Client: My target is cytochrome c oxidase assembly factor 4 homolog, a mitochondrial protein from jawed vertebrates.

Target sequence: MSTPSPHDRSQRPGADQEEDPVDQMISRTGCGELHYAVQDCMAEHQDWRRCQGQVQTFKDCMATFQKARKEQLMKQANAPPTQSA

My starting 88-residue minibinder: QSAAEIRRELEEAKRKVEDALRRYGSRMSDEGRRILRRLLEKIESSIELVPRNQSMAMFNVIVLIVILNNAAEELGVPELRMEMPPSQ

In silico complex, binder last:
Amino acid sequence: MSTPSPHDRSQRPGADQEEDPVDQMISRTGCGELHYAVQDCMAEHQDWRRCQGQVQTFKDCMATFQKARKEQLMKQANAPPTQSA
Amino acid sequence: QSAAEIRRELEEAKRKVEDALRRYGSRMSDEGRRILRRLLEKIESSIELVPRNQSMAMFNVIVLIVILNNAAEELGVPELRMEMPPSQ
């Protein structure tokens, strides 16, 4: 998997420099690239009005993920108990 | 949104994360604790930003609440949920 642009360099030694755990959590939602786009926009322009589109897209992506996750949890709650190994 | 409202939102978020760590931290995975401590760092940085750059602090609140609500789902700690303020 490609790293985001700020992390494309292979100069990092091993795993001593852990990625931001919040970024790792967001990456699992599928919205990680949109989160980075928000951060990059704010770092470049430092004017949130120029970054409103990126924020809305990120927010919509996260809302979509959360809706799908809630639907998945509701299906699991209505299913018969399954054996966990 | 006023500086006082922005600060109130950030202080509420800080309280929720601190309370979650206190109540559930020993039962939480190492990854979960690292996530919450990182969020505290981001919240505290944003609180300090309020008097220096209110517009940036307001923007940070919106993004932070999205992330915090996702953390509530991912960690199974509904007390972390925070209401999104009405649109600015």
């Amino acid at each position: 998997m490609s790293t985001p642009s700020p992390h494309d360099r292979s100069q990092r030694p091993g795993a001593d420099q852990e990625e931001d755990p919040v970024d790792q959590m967001i990456s699992r939602t599928g919205c990680g690239e949109l989160h980075y786009a928000v951060q990059d926009c704010m770092a470049e322009h430092q004017d949130w009005r120029r970054c409103q589109g990126q924020v809305q897209t990120f927010k919509d992506c996260m809302a979509t993920f959360q809706k799908a996750r809630k639907e998945q949890l509701m299906k699991q709650a209505n299913a018969p108990p399954t054996q966990s190994a | 949104q006023s500086a006082a409202e922005i600060r109130r939102e950030l202080e509420e978020a800080k309280r929720k994360v601190e309370d979650a760590l206190r109540r559930y931290g020993s039962r939480m995975s190492d990854e979960g604790r690292r996530i919450l401590r990182r969020l505290l760092e981001k919240i505290e940085s944003s609180i300090e930003l309020v008097p220096r750059n209110q517009s940036m602090a307001m923007f940070n609140v919106i993004v932070l609440i999205v992330i915090l609500n996702n953390a509530a789902e991912e960690l199974g700690v509904p007390e972390l949920r925070m209401e999104m303020p009405p649109s600015q």

Where is the site?

Consultant: It is mostly helical. Binder helix 2 lies against target D20, P21, V22 and M25, while helix 3 runs from target W48 and M42 past F58 and M62 to R69. All structures and binding effects here are computed, not measured, and may be mistaken. Each variant is compared with the baseline, the best design so far, and its mutations carry forward only if it becomes the new baseline.

Client: Take F59W and E74G, in helix 3. F59 touches target V38, M42, W48 and V55; E74 touches target M25 and forms a salt bridge with R69.

Consultant: Predicted affinity falls. W59 trades target V38 for Q52, and G74 only grazes R69. The lost salt bridge, glycine's flexibility or the larger ring could be responsible.

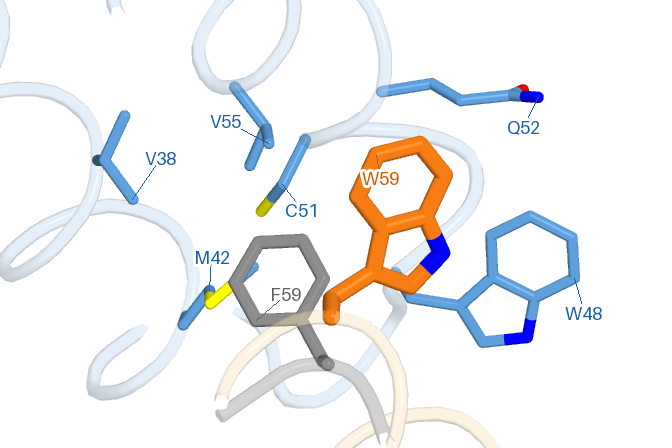
F59W beside target V38, M42, W48 and Q52, with the old side chain gray, the new one orange and target residues blue. Here and below, any dashes link polar atoms that lie close in one sampled model; a bond that most other predictions lack is treated as absent in the text.

Client: What about S55Y and N69Q? S55 just brushes target W48, and N69 target Q66.

Consultant: Predicted affinity is essentially unchanged. Y55 meets target Q46 and Q69 hydrogen-bonds to target K59, but the binder shifts, losing some contact with target P21 and a salt bridge to D20. Gains and losses may cancel.

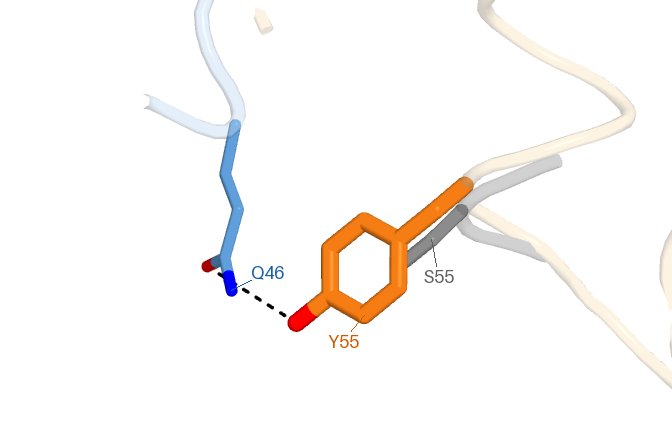
S55Y near target Q46, with the old binder overlaid on the new pose.

Client: And N70L with A71V? N70 rests on target M62, A71 on target M25.

Consultant: Predicted affinity decreases. L70 adds target M25, T29 and F65, and V71 keeps M25, so the contacts don't explain the loss.

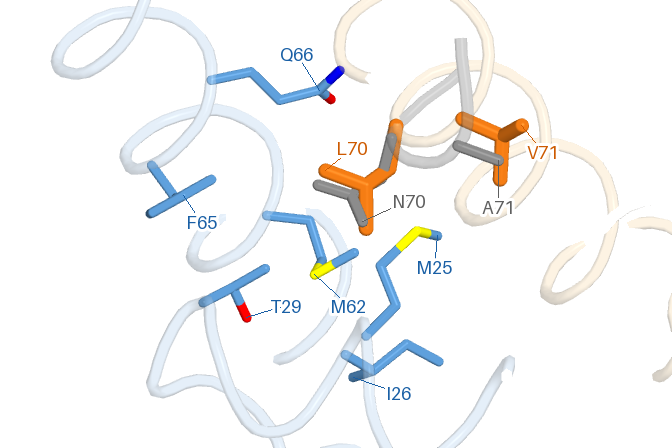
N70L and A71V among target M25, T29, M62 and F65.

Client: M58V and V66I? M58 touches target W48, and V66 sits against target F58, K59 and M62.

Consultant: Predicted affinity rises, and both mutations enter the baseline. Each keeps its partners. Isoleucine's extra carbon may fill the space better, though neither mutation is tested alone.

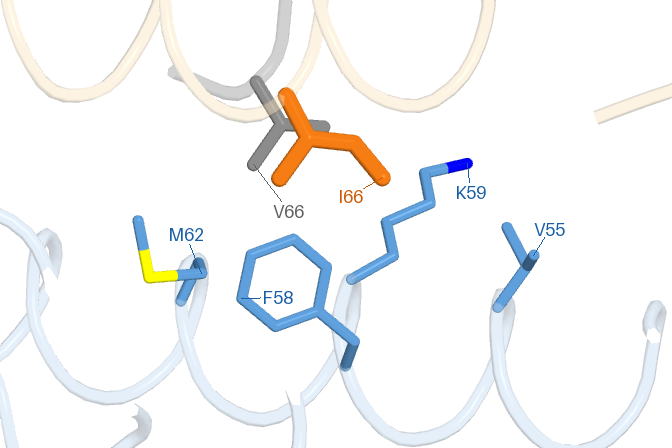
V66I against target F58, K59 and M62.

Client: Consider I35Q, in helix 2, with V58M. I35 covers target P21 and M25; V58 touches target W48.

Consultant: This pair lowers predicted affinity. The binder shifts, Q35 hardly reaches target M25, and M58 moves to target M42. Polar glutamine probably suits the nonpolar P21 and M25 patch poorly.

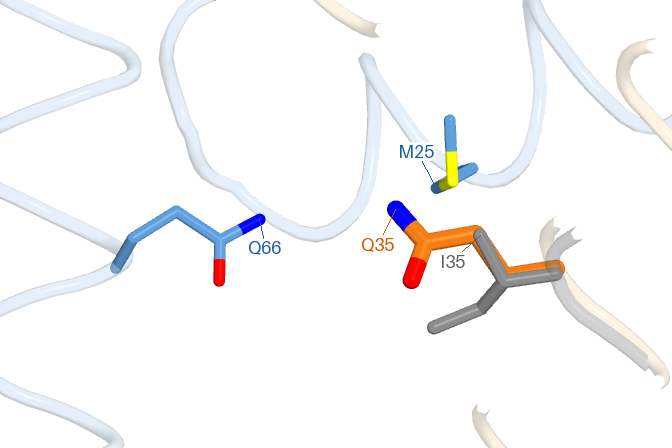
I35Q with target M25 and Q66, the old binder overlaid on the new pose.

Client: M56W and N70W? M56 lies on target M42; N70 touches target M62 and now hydrogen-bonds to Q66.

Consultant: Predicted affinity falls. W56 adds target A43, and W70 spreads over target M25, T29, M62, F65 and Q66 without the hydrogen bond. Added bulk may not repay that loss.

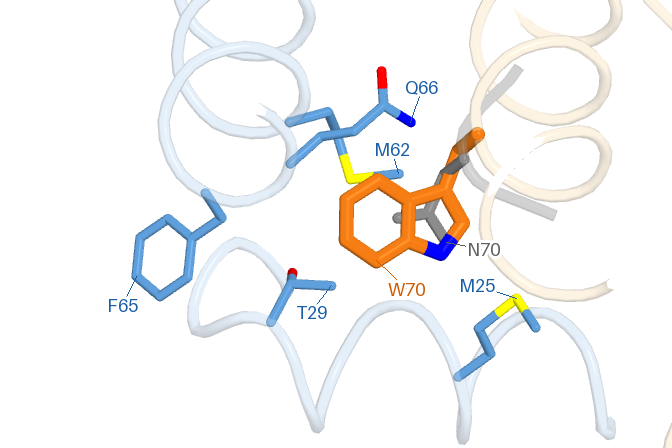
N70W among target M25, T29, M62, F65 and Q66.

Client: What if M56Y comes with E73V? M56 contacts target M42, and E73 target Q66.

Consultant: Predicted affinity increases, making this the baseline. Y56 stays on target M42, while V73 lies against target R69 and K70, plausibly on their carbon stems. Binder Q88 also gains target W48, so the source of the benefit is uncertain.

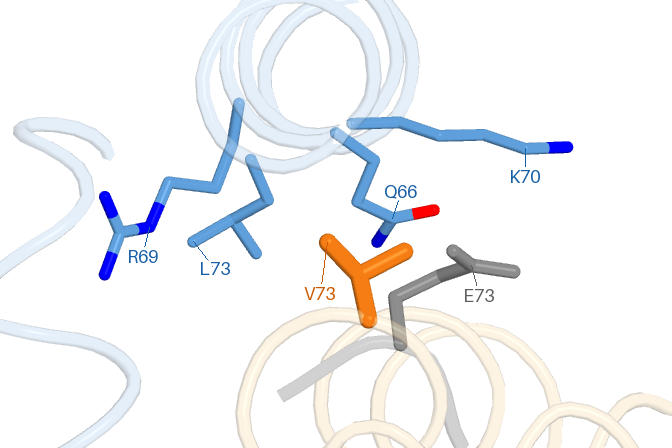
E73V near target Q66, R69 and K70.

Client: L39Y and V63D? L39 touches target V22; V63 skims target H35 and F58.

Consultant: Here predicted affinity decreases. Y39 keeps target V22, though binder I67 loses it, and D63 hydrogen-bonds to target H35. Placing a charge in largely nonpolar surroundings may cost more than that bond returns.

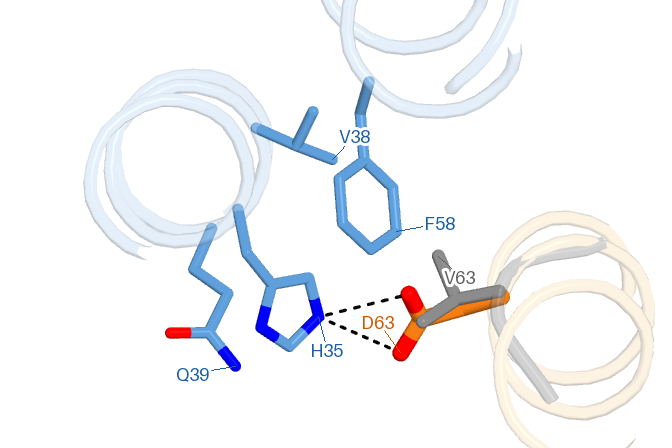
V63D beside target H35, V38 and F58.

Client: How do N70V and V73Y fare? N70 contacts target M62 and Q66, and V73 target R69 and K70.

Consultant: Predicted affinity falls. V70 exchanges target Q66 for M25, while Y73 leaves target R69 and K70 and only brushes Q66. Looser packing along that target helix is a likely cause.

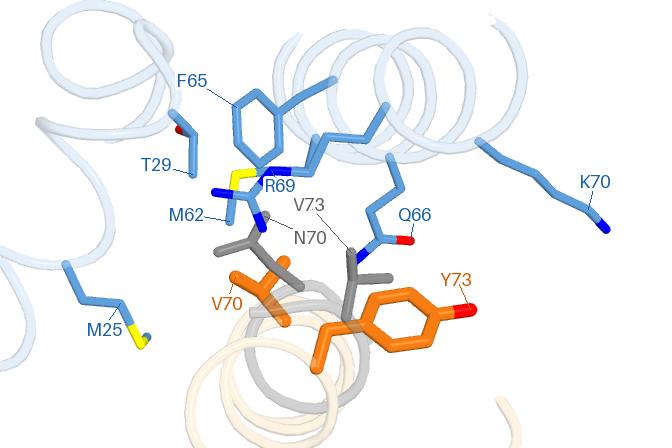
N70V and V73Y with target M25, M62, Q66, R69 and K70.

Client: E31D and Y56P? E31 forms a salt bridge with target R28; Y56 rests on target M42.

Consultant: The result is a decrease in predicted affinity. The shorter D31 loses the bridge and just grazes target P21. P56 keeps target M42, but proline may distort helix 3, and binder F59 loses target V55.

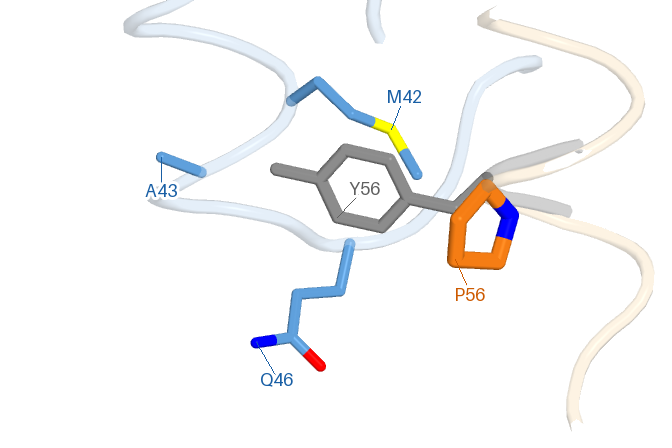
Y56P near target M42, A43 and Q46.

Client: Suppose K42W, N70L and V73E come together. K42 pairs with target D20 and touches V22; N70 meets target M62 and Q66; V73 meets target R69 and K70.

Consultant: Predicted affinity falls. W42 gives up both partners and barely reaches target Q39, and E73 returns to target Q66. Those losses probably outweigh anything L70 gains across target M25, I26, T29, M62 and F65.

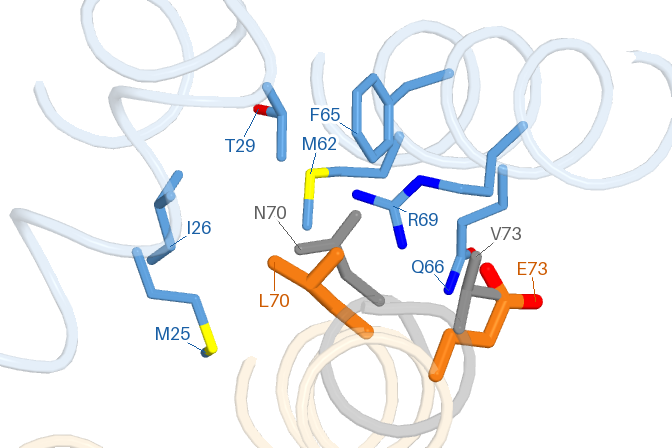
N70L and V73E among target M25, M62, F65, Q66 and R69.

Client: And N70H with A71L? N70 still touches target M62 and Q66, and A71 target M25.

Consultant: Predicted affinity holds about level. H70 contacts target M25, M62 and F65, and L71 keeps M25. This region seems to accept some extra bulk without rewarding it.

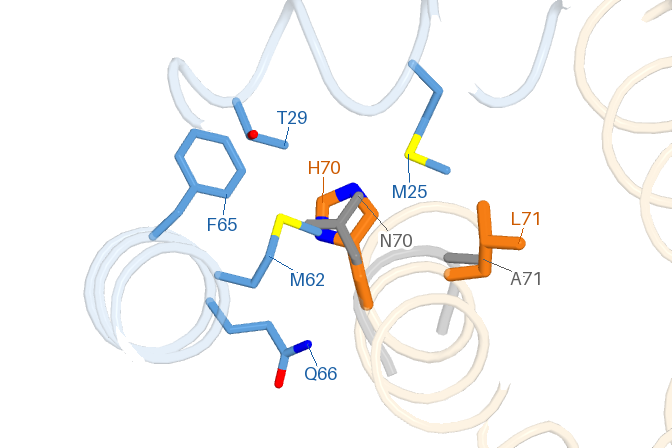
N70H and A71L beside target M25, M62 and F65.

Client: I35Y and S55Y? I35 lies on target P21 and M25; S55 now hydrogen-bonds to the backbone of target W48.

Consultant: Predicted affinity falls sharply. Y35 swaps target P21 for V22, binder A71 loses target M25, and Y55 touches target W48 without the hydrogen bond. S55Y appears in an earlier neutral variant, which casts suspicion on the ring at 35, although that baseline had no such bond to lose.

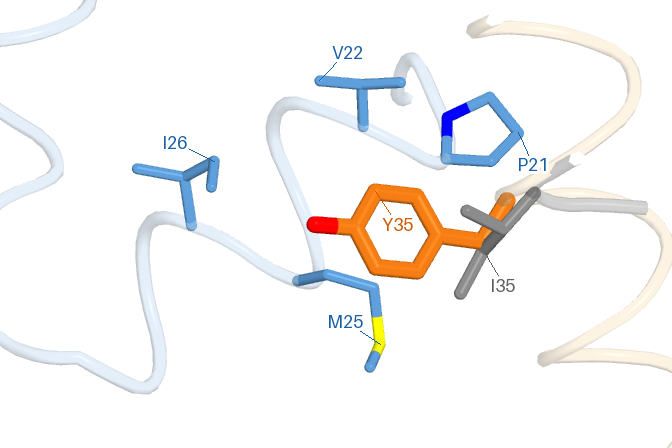
I35Y against target P21, V22 and M25.

Client: What of I43L and I67L? I43 has no lasting target contact, while I67 touches target V22 and I26.

Consultant: There is little change in predicted affinity. L43 also lacks a steady partner, and L67 keeps target I26 but loses V22. Similar nonpolar side chains appear tolerable here.

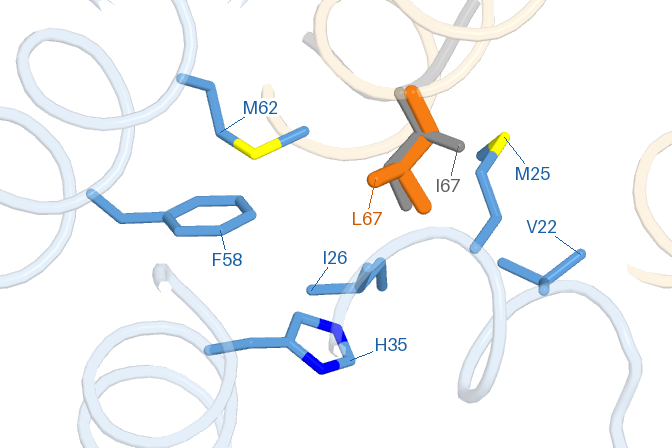
I67L near target V22, I26 and F58.

Client: V58M, I62M and V73F? V58 and I62 both touch target W48; V73 touches target R69 and K70.

Consultant: Predicted affinity rises, so all three join the baseline. Binder M58 keeps target W48, binder M62 adds target V55, and F73 spans target Q66, R69 and K70. Binder N70 regains its hydrogen bond to target Q66, and E74 switches its salt bridge from target R69 to R28. Broader packing may explain the gain, but the credit can't be divided.

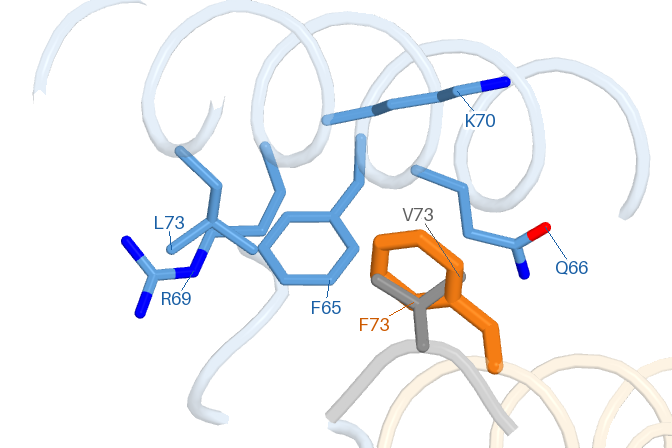
V73F against target Q66, R69 and K70.

Client: F59V and I66R? F59 sits among target V38, M42 and V55, and I66 among target F58, K59 and M62.

Consultant: A large decrease in predicted affinity follows. V59 touches target M42 and W48 but loses V38 and V55. R66 retains only target K59, bringing two positive charges together. Lost packing and repulsion probably both contribute.

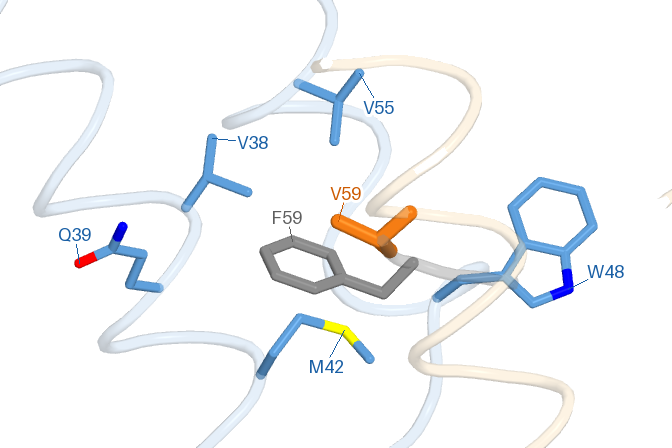
F59V among target V38, M42, W48 and V55.

Client: L39I and Y56A? L39 rests on target V22, and Y56 on target M42.

Consultant: Predicted affinity stays about the same. Both new side chains only graze those partners, suggesting that neither contact is essential.

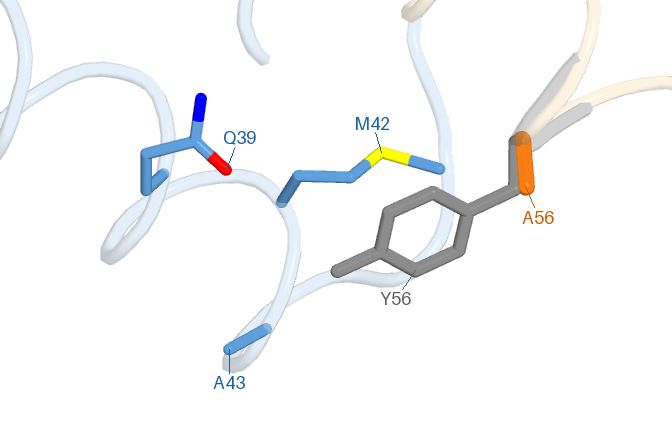
Y56A near target Q39, M42 and A43.

Client: Which design comes out best overall?

Consultant: The one carrying M56Y, I62M, V66I and E73F, with position 58 back at methionine. Its predicted affinity is far above the start's, and its interface is modelled with confidence.

Its sequence: QSAAEIRRELEEAKRKVEDALRRYGSRMSDEGRRILRRLLEKIESSIELVPRNQSYAMFNVMVLIIILNNAAFELGVPELRMEMPPSQ

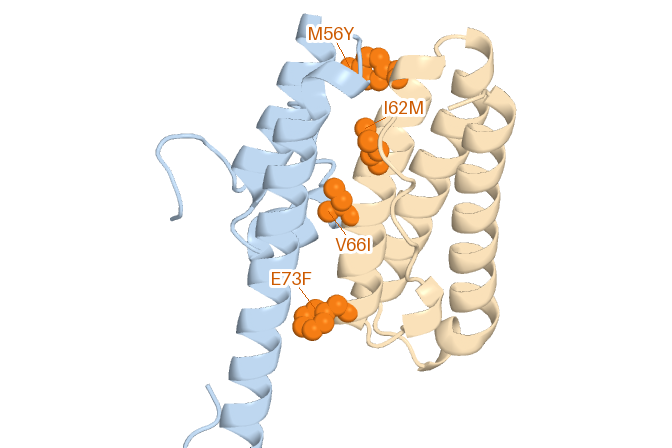
The final complex, with the target pale blue, the binder pale orange and side chains that differ from the start as orange spheres.

Client: So what does this target want from a binder?

Consultant: The predictions favor a nonpolar face on helix 3: F59 against target V38, M42 and V55; methionines at 58 and 62 on target W48; I66 on target F58, K59 and M62; isoleucine or leucine at 67 on target I26; and F73 along target Q66, R69 and K70. On helix 2, they favor aliphatic I35 over target P21 and M25.

Around that core, they favor complementary polar groups: binder R38 and K42 at target D20, binder E31 and E74 at target R28, and hydrogen bonds from binder S55 and N70 to target W48 and Q66, respectively.

Because the mutations come in groups, the warnings are inferences. The predictions argue against charges at binder 63 and 66, resizing F59, glutamine or tyrosine at 35, proline or glycine in helix 3, and sacrificing salt bridges. Leucine, valine and tryptophan at 70 appear only in variants with lower predicted affinity, a reminder that more nonpolar contact need not make a better design.